A phenylalanine offers an oily foothold among the many acidic side chains of this binding site. It belongs to the target, a MafI family immunity protein from an unclassified Streptomyces, whose sequence here may cover just one domain.

Target sequence: MTVRLWNQTCDHLDAARAQLTGLPDIDLSATMEFLEHNELGLAFDCLVDLGDDLDLPLSFWQHLDRAAREMRLYSDALHKPHLTAADFCRHQLSAASERE

Starting minibinder, 77 residues: SLEEIKKILLKNFKKYEKALENGNSSAVKKARKIVEEILKRSREEAIRILRIARETFSSEVTRIIRRAFTEYLRKLR

Co-folded model of the target and the binder:
């Protein structure tokens, strides 16, 4: 949308990505490829997918939630027939919030 | 061309969309093979196809396509 929001989105995605750095058996090559090619939506999808298999802290999902809001990835369920990566992110955020 | 690749993507993945959502192994294998063939030709083209698929299909179908992309990238390392 705006350059400022776009830069903020990149920062949030990078912050979430940074929390996965150094973890065993985590391959960030696709995430980095998408970020390099300015495919922020695909990078978001990759991070959600990687996080779904891990027990990550609330802050990871908070960064992804901010990115999803800025990219307007959340939509009214009445207007889409299927679940998206953003829907999974929202679900994980709620679950992580209740544990902390 | 972009239009031909887009046409192939829609034809192949739309046809198998329901089977892919149900995790049908034959449909998943076909989808993976299509993605791998595209990636062998052009990484940038494959990324554009992933973006189009993300806008066209459910997250379940898109996840399969994206995972085929990421698994192929792992093999190149």
């Amino acid at each position: 949308m705006t350059v400022r929001l776009w830069n903020q989105t990149c920062d949030h995605l990078d912050a979430a990505r940074a929390q996965l750095t150094g973890l065993p058996d985590i391959d960030l090559s696709a995430t980095m490829e998408f970020l390099e090619h300015n495919e922020l939506g695909l990078a978001f999808d990759c991070l959600v997918d990687l996080g779904d298999d891990l027990d990550l802290p609330l802050s990871f999902w908070q960064h992804l939630d901010r990115a999803a809001r800025e990219m307007r990835l959340y939509s009214d369920a009445l207007h889409k027939p299927h679940l998206t990566a953003a829907d999974f992110c929202r679900h994980q955020l709620s679950a992580a919030s209740e544990r902390e | 061309s972009l239009e031909e690749i887009k046409k192939i993507l829609l034809k192949n993945f739309k046809k198998y969309e329901k089977a892919l959502e149900n995790g049908n192994s034959s449909a998943v294998k076909k989808a993976r093979k299509i993605v791998e063939e595209i990636l062998k030709r052009s990484r940038e083209e494959a990324i554009r196809i992933l973006r189009i698929a993300r806008e066209t299909f459910s997250s379940e179908v898109t996840r399969i396509i994206r995972r085929a992309f990421t698994e192929y990238l792992r093999k190149l390392r």

All structures and outcomes below are model-based predictions, and none has been tested experimentally.

The phenylalanine is target F34, and binder L50 and F69 rest against it. The binder presents its third and fourth helices and nearby loops to the site. Every swap is in the binder, and each variant is built on and compared with the running best, initially the starting design.

Problem. Binder R43, in the third helix, packs against target E33 and forms a salt bridge with it. Is R43K harmful or helpful?

Solution. Helpful, the prediction says, and R43K enters the running best. Lysine keeps the positive charge, the packing and the salt bridge. These unchanged contacts do not explain the gain.

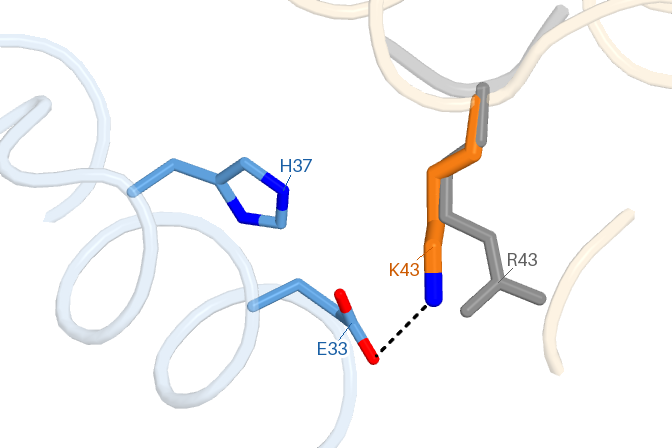
R43K beside target E33 and H37, with the old side chain gray, the new one orange and target residues blue. Only one of the repeated predictions is pictured each time, with dashes for its possible hydrogen bonds; a bond that most other predictions lack is treated as absent in the text.

Problem. In the third helix, I47 lies against target F34, H37 and E39, while R51 packs and pairs with E39. Does the I47R and R51A variant bind less well than the running best?

Solution. Yes, far less well by prediction, and both swaps are dropped. No reliable bound arrangement emerges. Putting a charge on a packing surface and removing the partner of E39 could each hurt, but their effects cannot be separated here.

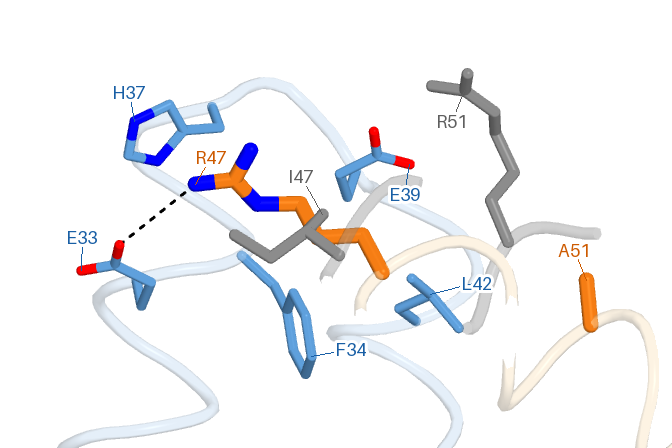
I47R and R51A with target E33, F34, H37, E39 and L42.

Problem. Y16, in the first helix, has no lasting contact with the target. Would Y16D strengthen the binder's grip?

Solution. No, predicted binding stays roughly where it was, and Y16 is kept. Aspartate also stays clear of the target, which may be why so different a side chain matters so little.

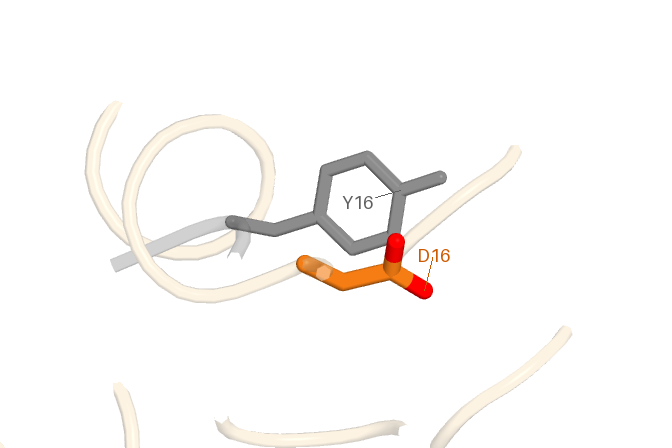
Y16D, with no target residue near enough to draw.

Problem. R63, in the fourth helix, packs against target D49. Indicate whether R63M raises, lowers or preserves binding.

Solution. It roughly preserves computed binding, and the running best stands. Methionine, long but uncharged, makes no persistent target contact. The arginine's contact with D49 therefore seems dispensable in this design.

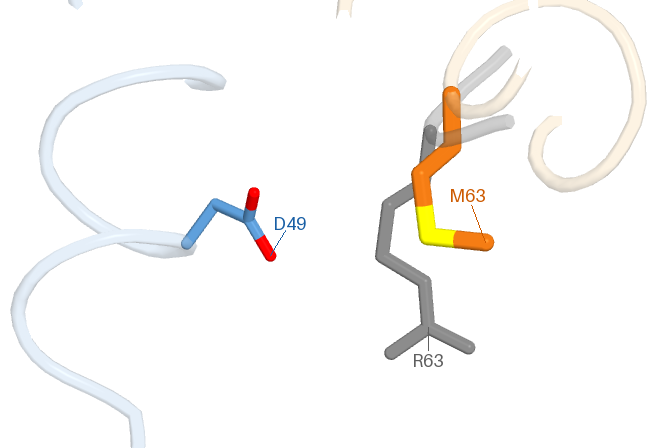
R63M near target D49.

Problem. R63 thus still lies against target D49. Is R63E harmful or helpful?

Solution. Very harmful, the model suggests, and the swap is discarded. The binder has no dependable predicted placement. Glutamate probably repels D49, so a position that tolerates losing its charge need not tolerate reversing it.

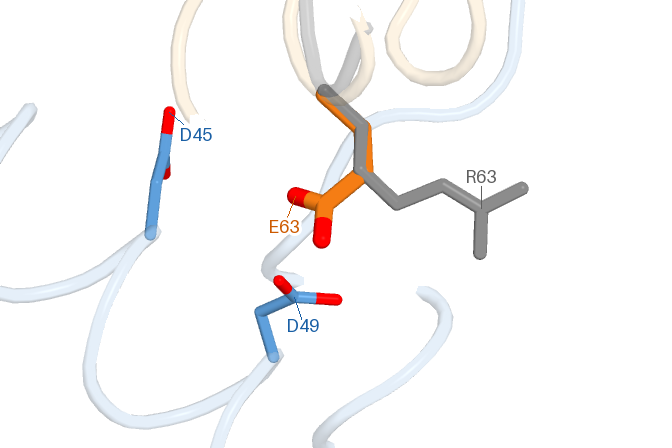
R63E laid onto the earlier design's pose, with target D45 and D49.

Problem. E44, in the third helix, grazes target H37. R66, in the fourth, packs against target F34, D45 and C46 and forms salt bridges with D45 and D49. Does the E44D and R66K variant bind less well than the running best?

Solution. Yes, it is predicted to bind less well, and neither swap is kept. D44 gains a hydrogen bond to H37, but K66 retains only the packing and salt bridge with D45. Binder R67 also loses its bridge to D49. Lysine may be unable to span the partners that arginine's broad tip reaches, although E44D could share the blame.

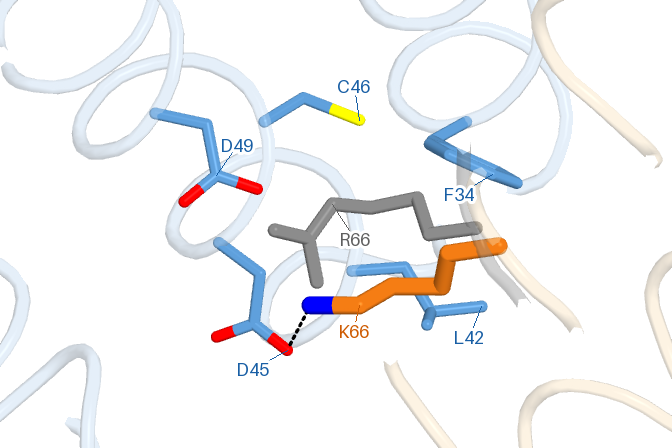
R66K with target F34, L42, D45, C46 and D49.

Problem. R77, the binder's last residue, forms a salt bridge with D27 in a target loop. Would R77Q strengthen the grip?

Solution. Yes, it strengthens predicted binding and is carried forward. Glutamine has no steady target contact. A salt bridge at a flexible chain end may be worth little, but the contacts do not explain why removing it helps.

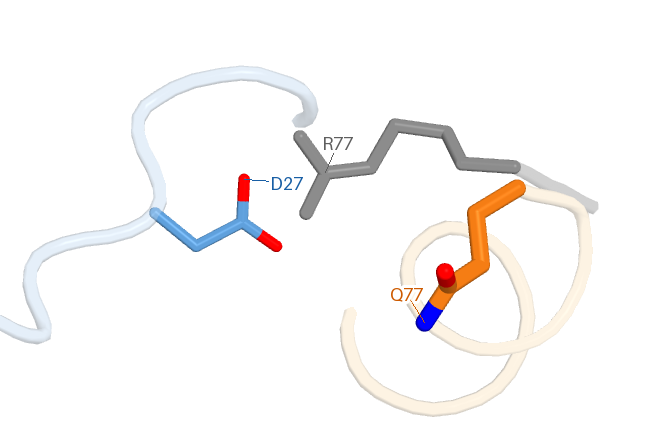
R77Q near target D27.

Problem. In the updated running best, R63 only brushes target D49. Indicate whether R63K raises, lowers or preserves binding.

Solution. It lowers modelled binding, so arginine stays. Yet lysine packs and forms a salt bridge with D49, and binder L73 gains packing on target E33. The contacts leave the decline unexplained, and they show that an extra salt bridge is no guarantee of improvement.

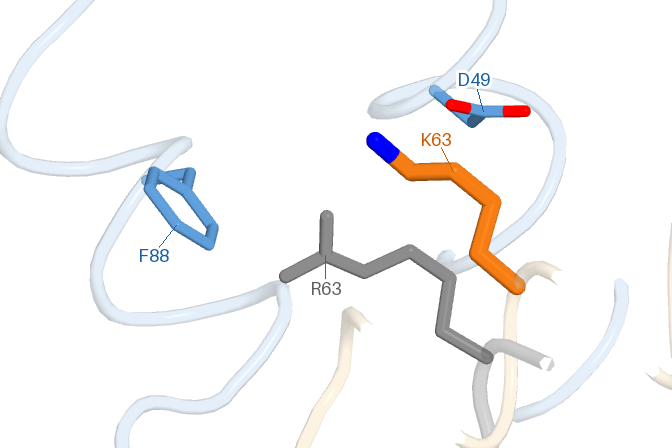
R63K with target D49 and F88.

Problem. T62, in the fourth helix, makes no regular contact with the target. Is T62H harmful or helpful?

Solution. Neither, by prediction, and T62 remains. Histidine just reaches target L42 and D45, while binder R66 loses packing on target F34 and binder F69 loses it on A30. The small gains and losses may cancel.

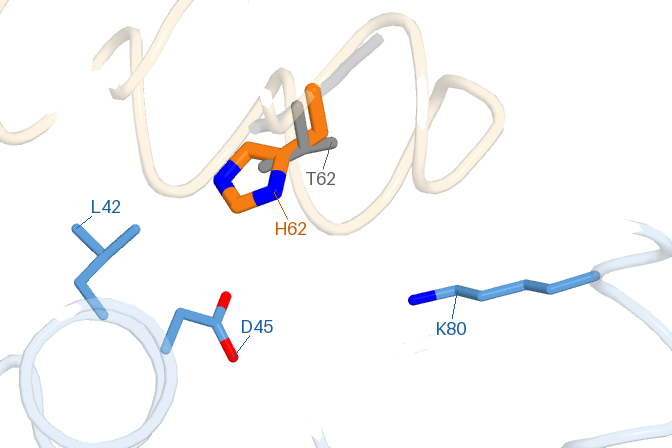
T62H with target L42, D45 and K80.

Problem. E60, near the start of the fourth helix, has no stable target contact, and T70, farther along, packs against target A30. Does the E60P and T70K variant bind less well than the running best?

Solution. No, it is expected to bind better, and both swaps join the running best. P60 packs against target F88, and K70 keeps the contact with A30. Binder L73 gains packing on E33, while R66 loses its packing on F34 and R67 its bridge to D49. Proline often suits a helix's first turn, and both swaps make the binder more positive toward an acidic site. Either could contribute, and neither can be credited alone.

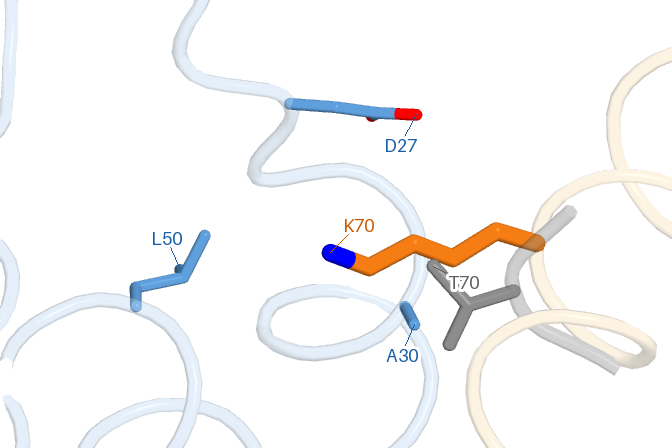
T70K with target D27, A30 and L50.

Problem. I34, in the binder's second helix, has no sustained contact with the target. Would I34V strengthen the grip?

Solution. No, it weakens the predicted grip, and isoleucine is retained. Valine makes no steady contact either, so the interface offers no explanation. The smaller side chain might loosen the binder's own packing.

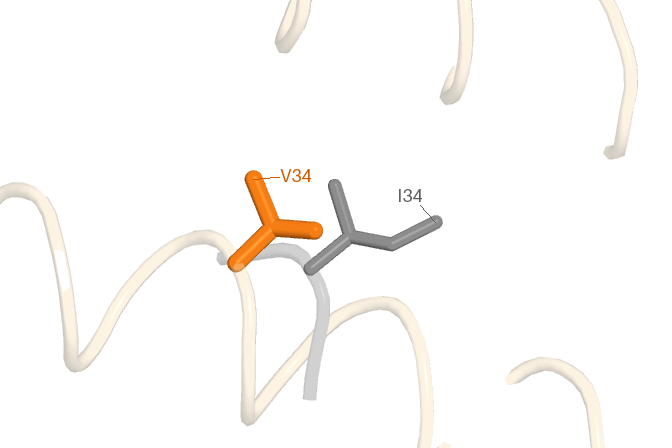
I34V, with no target residue within drawing range.

Problem. S59 begins the fourth helix, forms a backbone-to-backbone hydrogen bond with target L83, and packs against target T84 and F88. Indicate whether S59G raises, lowers or preserves binding.

Solution. It lowers computed binding and is set aside. Glycine keeps the backbone bond to L83 and adds another to H82, but the packing on T84 and F88 disappears, as does that of binder R63 on D49. Lost packing and a more flexible helix start plausibly outweigh the new bond.

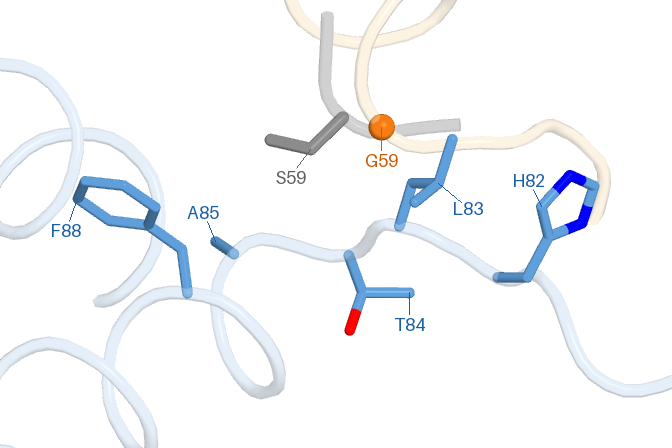
S59G with target H82, L83, T84, A85 and F88.

Problem. R51, within the third helix, forms a salt bridge with E39 in a target loop. Is R51P harmful or helpful?

Solution. Strongly harmful in the prediction, so R51 stays. The model cannot place this variant on the target with confidence. Proline removes the charge and, in mid-helix, probably distorts the backbone carrying I47, L50 and R54.

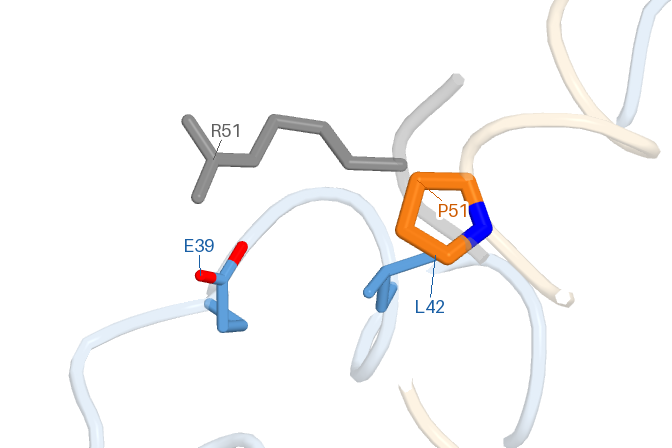
R51P with target E39 and L42.

Problem. R63 now packs against target D49 and forms salt bridges with D49 and D52. In this setting, does the R63E variant bind less well than the running best?

Solution. Yes, predicted binding is far weaker, and the swap is again rejected. This time the model shows glutamate close to the like charge of D49, supporting repulsion as the cause. Binder S59 trades packing on T84 for packing and a hydrogen bond with H82, and R66 gains packing on C46, apparently without compensating.

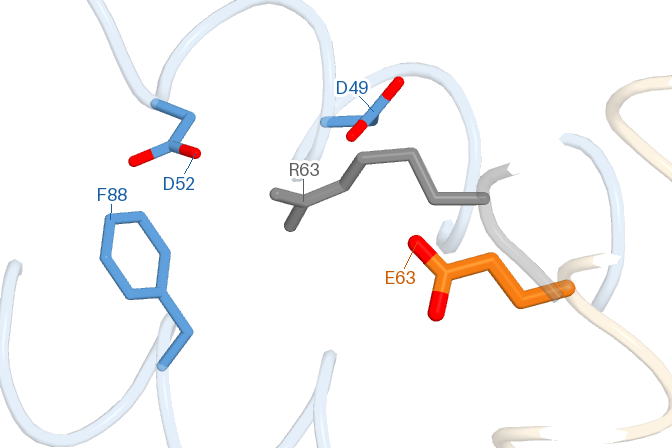
R63E with target D49, D52 and F88.

Problem. R51 still holds its salt bridge with target E39. Would R51M strengthen the grip?

Solution. No, the modelled grip weakens, and the running best is unchanged. Methionine packs against E39 but cannot pair with its charge. Since methionine suits a helix, the loss points to the salt bridge itself, and backbone disruption may explain proline's greater cost.

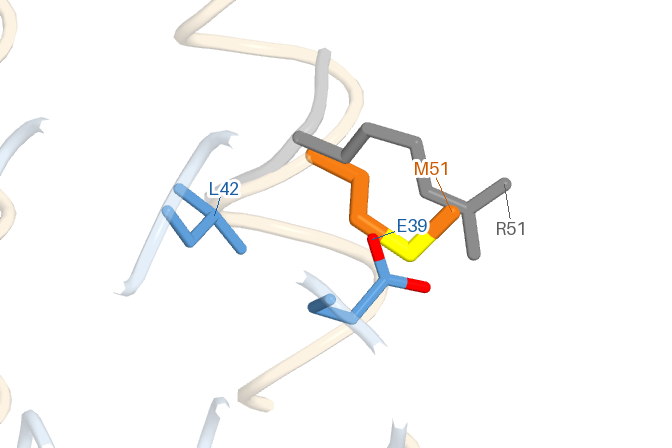
R51M with target E39 and L42.

Problem. S58, in the loop before the fourth helix, packs against target H82. Indicate whether S58N raises, lowers or preserves binding.

Solution. It lowers expected binding, and serine is kept. Asparagine preserves the packing and adds a hydrogen bond to H82, and binder E21 also gains one to H82. These contacts do not account for the loss, though the larger side chain may suit the turn less well.

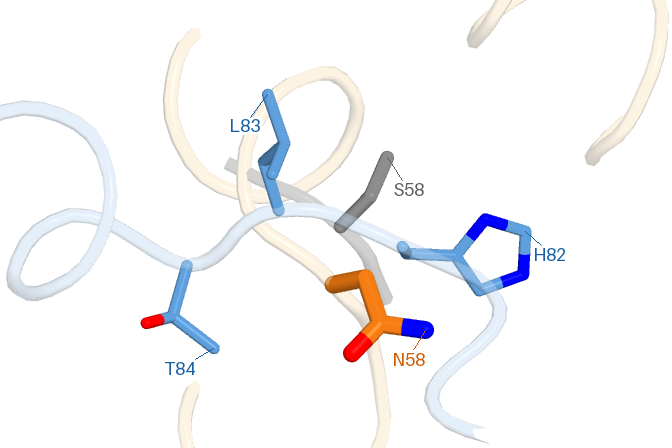
S58N with target H82, L83 and T84.

The best design overall carries R43K, E60P, T70K and R77Q. It is predicted to bind far better than the starting design, with a confidently modelled interface.

Final sequence: SLEEIKKILLKNFKKYEKALENGNSSAVKKARKIVEEILKRSKEEAIRILRIARETFSSPVTRIIRRAFKEYLRKLQ

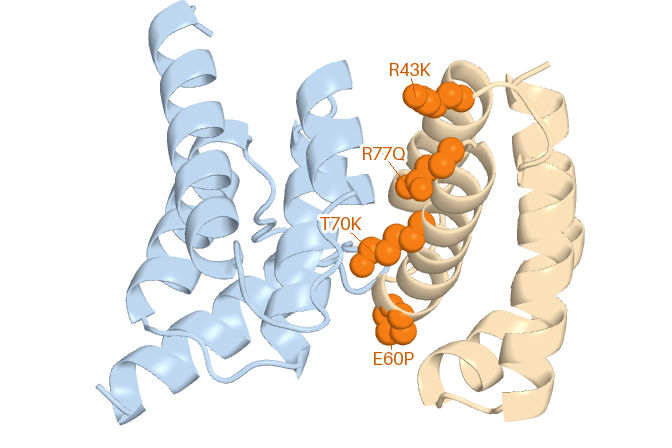
The final complex, with the target pale blue, the binder pale orange and side chains that differ from the start as orange spheres.

The predictions favor positive side chains facing the target's acids: lysine at binder position 43 for E33, and arginines at 51 for E39, at 63 for D49 and D52, and at 66 for D45 and D49. R54, never swapped, also pairs with D45 and bonds to the backbone of G41. Lysine is no automatic substitute for arginine, faring better at 43 and worse at 63.

Nonpolar side chains supply the modelled packing, with binder I47, L50 and F69 around target F34, and L73 against S29, A30 and E33. Near the target's H82 to F88 stretch, the predictions favor small serines at 58 and 59. They also favor P60 against F88 together with K70 against A30, and glutamine over arginine at 77.

Above all, the predictions argue against an acid at 63 and a proline at 51. They also discourage an uncharged side chain at 51, the combination of I47R with R51A or of E44D with R66K, and trimming binder I34 to valine, even though it lies away from the target.